Researcher: A methionine sits on a helix of our target, a TBC1 domain-containing protein from Sauria, with hydrophobic and charged neighbours around it and strands and a loop alongside. The binder is a nanobody, numbered sequentially along its chain.

Target: MSDDDRKEVVNIQTWINKPDIKHHFPCSEVKESGHMFPSHLLVTTTHMYCLREIVSRKGFAYIQSRQALNAVVKITSKKKHPELITFKYGNSTASGIEILAIERYLIPNAGDATKAIKLQIMKVLDALES

Starting nanobody: EVQLVESGGGLVQPGGSLTLSCAASGFTSSRYSMAWYRQAPGKKRELVAGITAYLGMAYADSVKGRFTISRDNAKNSVYLQMNSLRAEDTAVYYCAAIFQGGWESWFAKYWGQGTLVTVSS

Modeller: Every structure and every effect on binding here is computed rather than measured. Each variant is compared with the reference, the best design so far, and its swaps carry forward only if it does better.

Researcher: Would Y32N in CDR1, together with W106Y in CDR3, compromise the binder's hold?

Modeller: Yes, the predicted loss is large. In the reference, binder Y32 hydrogen-bonds to target E129, and binder W106 lies against target I75, K118, I121 and M122. The variant has no reliable pose. Both new side chains are smaller and may cover less surface, but their effects cannot be separated.

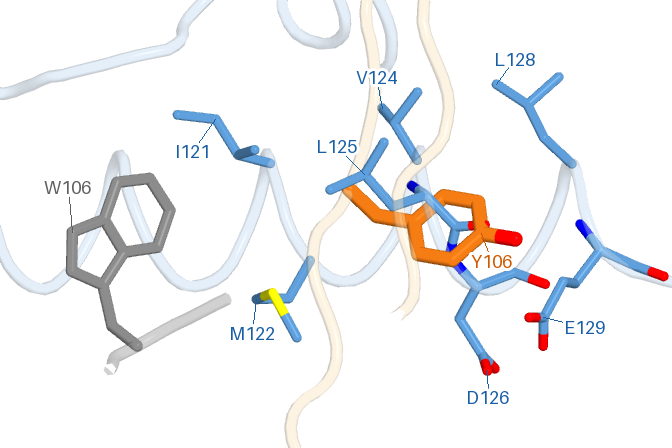
W106Y laid onto the earlier design's pose, with the old side chain gray, the new one orange and target residues, including I121, M122 and L125, blue. Only one of the repeated predictions is pictured each time, with dashes for its possible hydrogen bonds; the text counts only contacts that most of the models share.

Researcher: What would you anticipate from A58E in CDR2 with F99Y in CDR3?

Modeller: A predicted improvement, making this the reference. Binder Y99 keeps the phenylalanine's contacts with target M122, L125, D126 and E129, and adds a hydrogen bond to D126. Binder position 58 has no stable contact before or after. The new bond might help, but neither swap is tested alone.

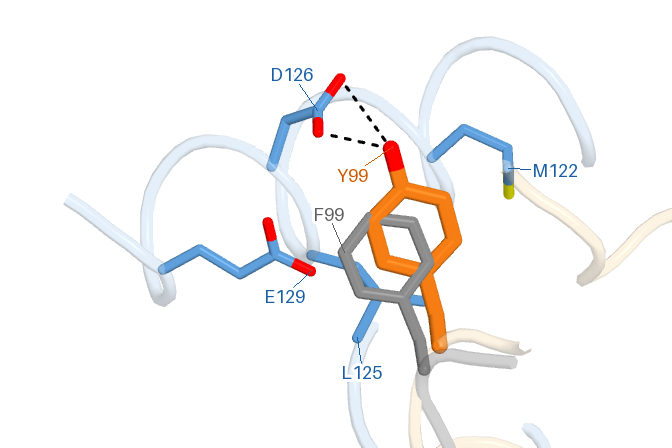
F99Y beside target M122, L125, D126 and E129.

Researcher: Which way does W106L shift affinity?

Modeller: Sharply downward in the prediction, so W106 stays. No dependable pose emerges. Leucine is hydrophobic too, but it probably cannot span target I75, K118, I121 and M122 as the broad tryptophan ring does.

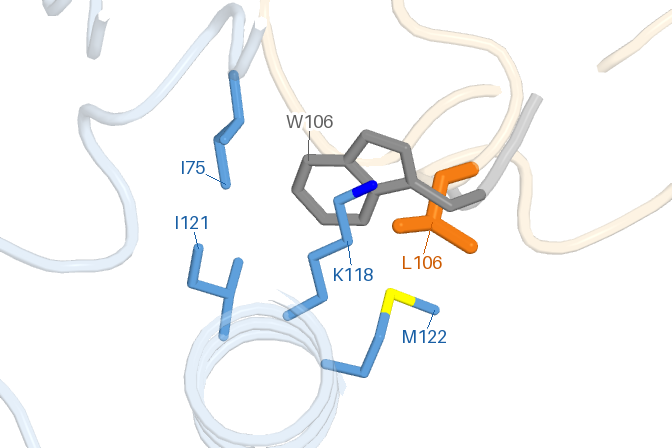
W106L beside target I75, K118, I121 and M122.

Researcher: Is S33N in CDR1 bad news for binding?

Modeller: No, it is predicted to be good news, and N33 joins the reference. The serine has no steady partner, whereas the longer asparagine hydrogen-bonds to target S92. Binder T52 also gains contacts with target S92 and G96 and a hydrogen bond to the T93 backbone, suggesting that the swap helps settle CDR2 against this strand and loop.

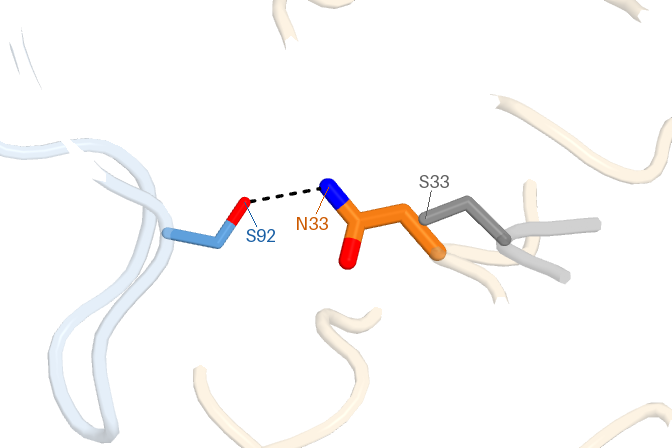
S33N beside target S92.

Researcher: Would Q100D in CDR3 loosen the hold?

Modeller: Unlikely; the modelled hold stays about the same, and the reference keeps Q100. The glutamine only brushes target N70, S92 and L125, while aspartate hydrogen-bonds to S92. That bond may merely repay the cost of taking water away from a charged group.

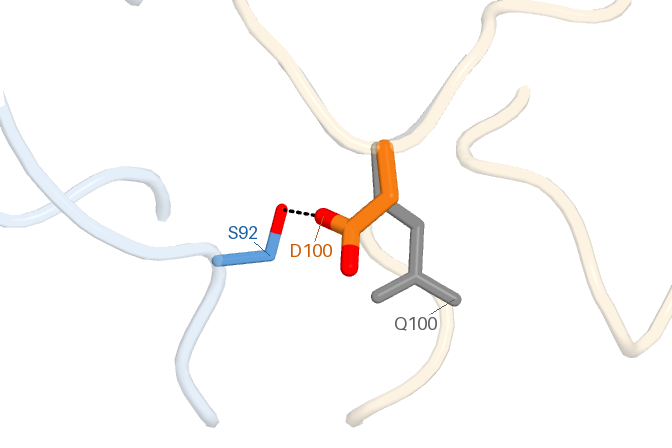
Q100D beside target S92.

Researcher: What do you expect from Y99F, which restores the phenylalanine?

Modeller: A large predicted improvement, and this becomes the reference. The tyrosine contacts target M122, L125, D126 and E129, with a hydrogen bond to D126. Phenylalanine instead rests on L128 and E129, further along the helix. Binder Q100 now meets target L125, and binder F107 reaches target V72. Losing the hydroxyl may free CDR3 to sit better. The earlier paired gain could therefore have come from A58E, or N33 may have changed what suits position 99.

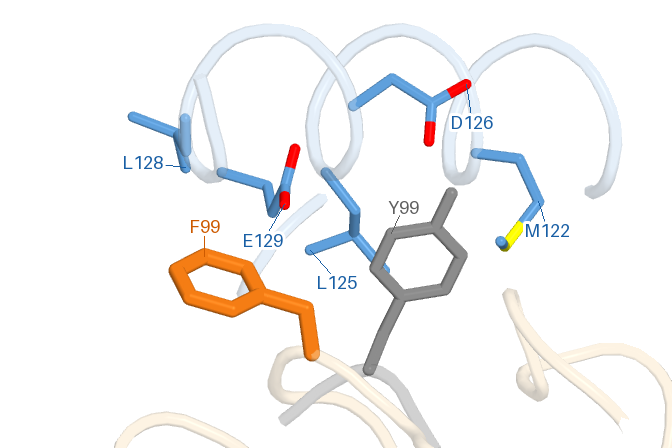
Y99F beside target M122, L125, D126, L128 and E129.

Researcher: In which direction do M57Q and E58Y, both in CDR2, move affinity?

Modeller: Predicted affinity falls steeply, so neither is kept. In the reference, binder E58 now lies against target G96 and hydrogen-bonds to the I97 backbone; tyrosine makes no lasting contact. Binder position 57 only grazes the target loop either way. Elsewhere, binder R31 loses its hydrogen bond to the target E129 backbone, and binder F99 slips back toward target M122. Losing the glutamate's contacts is plausibly costly, but either swap could be responsible.

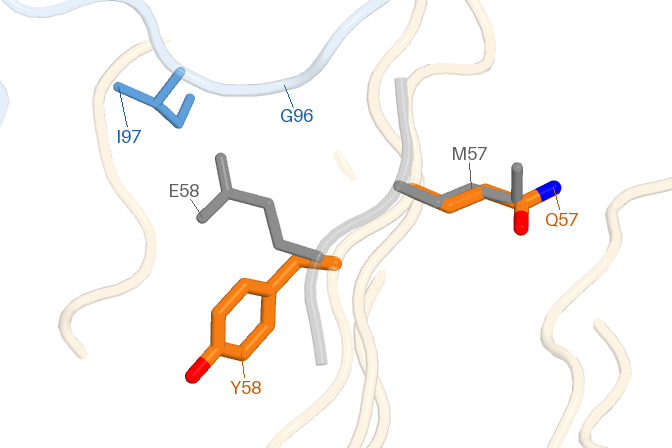
E58Y and M57Q with target G96 and I97.

Researcher: Does N33D spell trouble for binding?

Modeller: Yes, serious trouble in the prediction, and N33 stays. Both side chains hydrogen-bond to target S92, so the contacts do not explain it. Their shapes are similar, which suggests that the negative charge, or the loss of the amide's hydrogen-bond donor, is unwelcome.

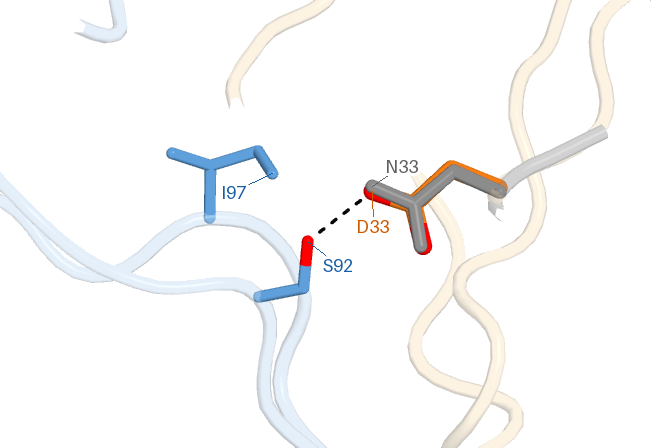
N33D with target S92 and I97.

Researcher: Is M57N likely to compromise the hold?

Modeller: Yes, the computed hold is far weaker, so M57 remains. Both residues just skim target S95 and G96, which explains little. Binder G56 gains a backbone hydrogen bond with target A94, but binder R31, F99 and Q100 lose their contacts with target E129, L128 and L125 respectively, as F99 moves toward target M122. Methionine may support the overall fit indirectly.

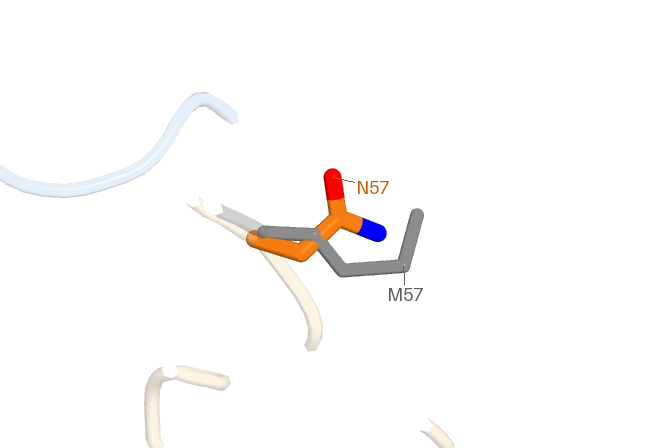
M57N, with no target residue close enough to be drawn.

Researcher: What outcome would you anticipate for T52Y in CDR2 with W106L?

Modeller: A large predicted decline, and both are dropped. The reference has binder T52 against target S92, T93 and G96, and W106 on the patch around target I121. The variant cannot be placed with confidence. W106L already does badly alone in an earlier reference, so this says little about the tyrosine.

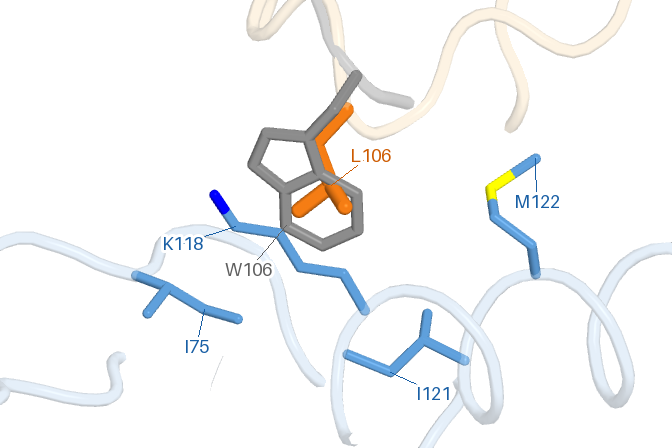
W106L with target I75, K118, I121 and M122.

Researcher: Where does F107P in CDR3 send affinity?

Modeller: Far downward, as modelled, so F107 stays. Its ring covers target V72, V73 and L125, a hydrophobic surface linking strand and helix. The variant has no trustworthy pose. Proline removes the aromatic ring and constrains the backbone, and either could matter.

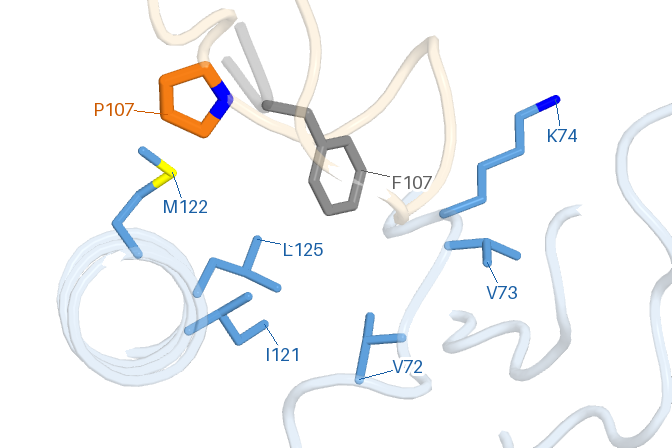
F107P among target residues including V72, V73 and L125.

Researcher: Are Y32P and T52S together bad news?

Modeller: Yes, predicted binding is much worse, and the reference stands. Proline loses the tyrosine's packing and hydrogen bond with target E129. Serine retains a hydroxyl, yet holds none of the threonine's contacts with target S92, T93 and G96. Binder R31, Y54 and E58 lose contacts too. With both the helix and loop sides disturbed, neither swap can take sole blame.

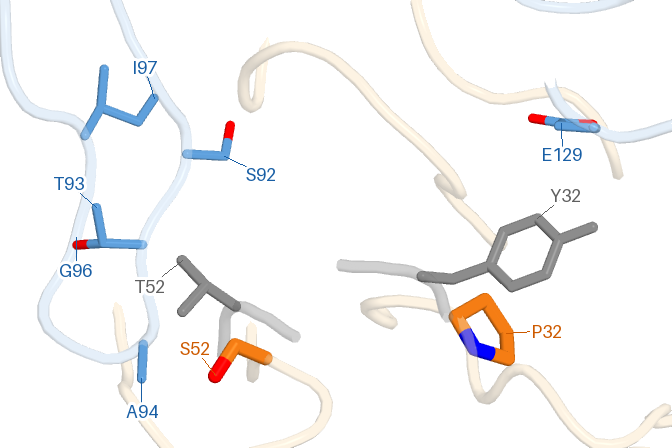
T52S and Y32P with target S92, T93, A94, G96, I97 and E129.

Researcher: Would G101I in CDR3 weaken the hold?

Modeller: Yes, greatly, according to the prediction, so G101 is retained. The glycine lightly touches target V72, V73, S92 and I97, and the variant finds no convincing pose. Those mostly hydrophobic neighbours might seem to invite isoleucine, but there is probably too little room, or the loop needs glycine's backbone freedom.

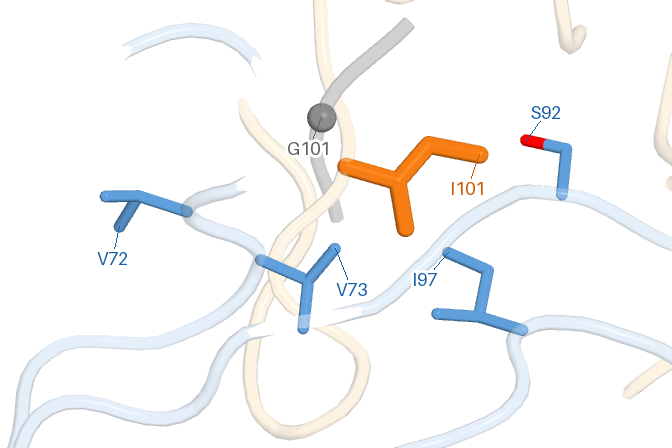
G101I laid onto the earlier design's pose, near target V72, V73, S92 and I97.

Researcher: What would you expect of E58K with W106D?

Modeller: A steep decline in predicted binding, and neither carries forward. Lysine loses the glutamate's contacts with target G96 and I97. Aspartate forms a salt bridge with target K118 but gives up I75, I121 and M122, and binder F107 shifts from target L125 to I121. The new charge pair apparently cannot make up for the combined losses.

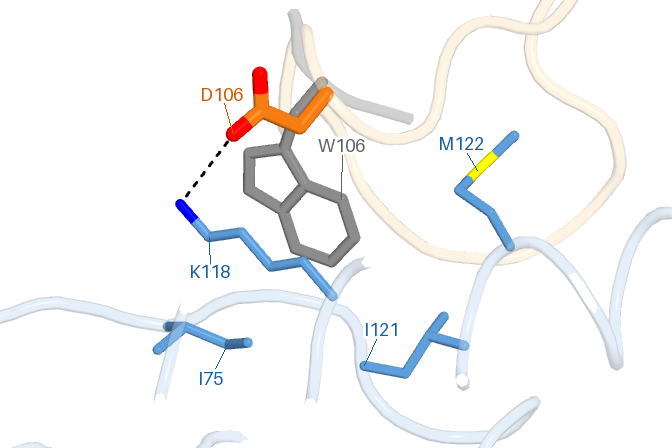
W106D beside target I75, K118, I121 and M122.

Researcher: Which way does T52V move affinity?

Modeller: Strongly downward in the model, so T52 stays. Valine has nearly the same shape but lacks the hydroxyl. The hydrogen bond to the target T93 backbone and the packing on S92 and G96 give way to glancing contact with T93 and A94. Binder Y54 also comes away from target S92 and T93. The threonine's hydroxyl probably helps anchor CDR2.

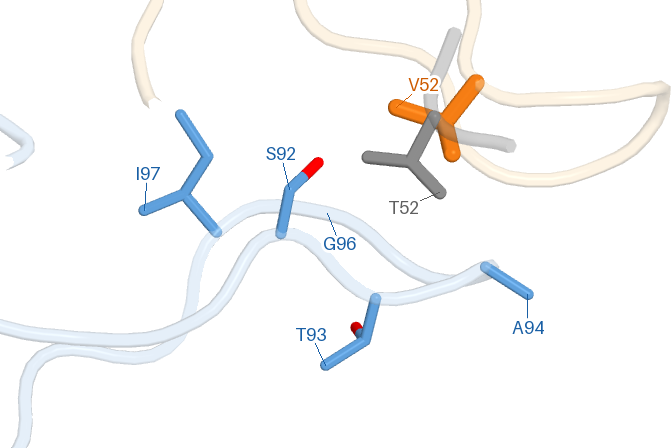
T52V with target S92, T93, A94, G96 and I97.

Researcher: Is Y54D in CDR2, with K109L in CDR3, bad for binding?

Modeller: Yes, it is predicted to be very bad, and both are discarded. In the reference, binder Y54 lies over target S92, T93 and A94, while binder K109 forms salt bridges with target D126 and E129. The variant's pose is too uncertain to read. Losing the ring, the positive charge or both could account for the drop.

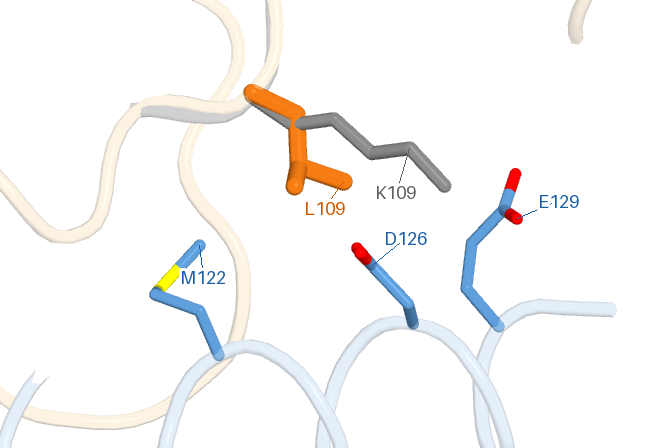
K109L laid onto the earlier design's pose, near target M122, D126 and E129.

Researcher: Would G56S in CDR2 compromise the hold?

Modeller: Yes, the expected hold is far weaker, so G56 stays. Glycine sits lightly against target residues T93 to G96. Serine adds a hydrogen bond to the A94 backbone, but binder N33 and T52 lose their contacts with target S92, and binder R31 loses its bond to target E129. Making room for even a small side chain may displace the binder.

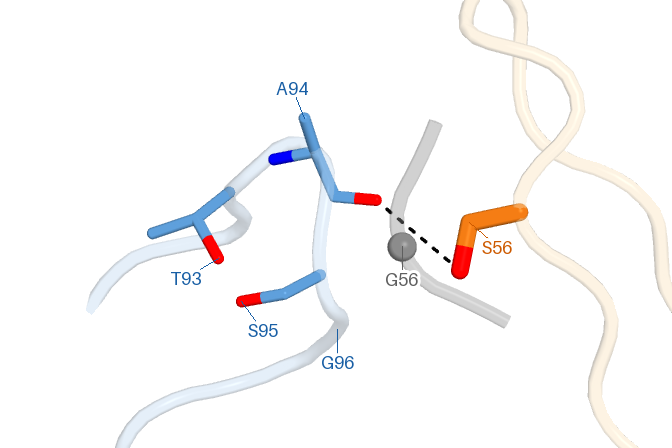
G56S beside target T93, A94, S95 and G96.

Researcher: Which design ranks best overall?

Modeller: The reference reached with Y99F, which is predicted to bind far better than the start. Position 99 ends as it begins, so the only differences are S33N and A58E.

Final nanobody: EVQLVESGGGLVQPGGSLTLSCAASGFTSSRYNMAWYRQAPGKKRELVAGITAYLGMEYADSVKGRFTISRDNAKNSVYLQMNSLRAEDTAVYYCAAIFQGGWESWFAKYWGQGTLVTVSS

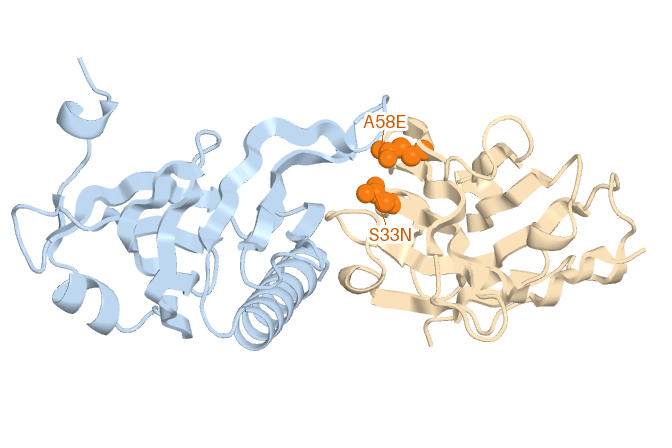
The whole final complex, with the target pale blue, the binder pale orange and the side chains changed by S33N and A58E as orange spheres.

Researcher: What does this target want from a binder?

Modeller: The predictions favor large aromatics in CDR3 over the hydrophobic patch: W106 on target I75, I121 and M122, and F107 on target V72, V73 and L125. At the acidic end of the helix, they prefer phenylalanine to tyrosine at binder position 99, at least with N33 present. Binder R31, Y32 and K109 supply hydrogen bonds and salt bridges around target E129, though none is tested alone.

Along target S92 to I97, they favor a neutral amide at binder position 33 and threonine at 52, accompanied by the ring of Y54 and the backbone contact made by E58, whose separate contributions are less certain. Binder G56, M57 and G101 are best kept despite their light contacts. The predictions argue against shrinking the aromatics at 106 and 107, putting a negative charge at 33, or adding a hydrogen bond at the expense of the surrounding fit.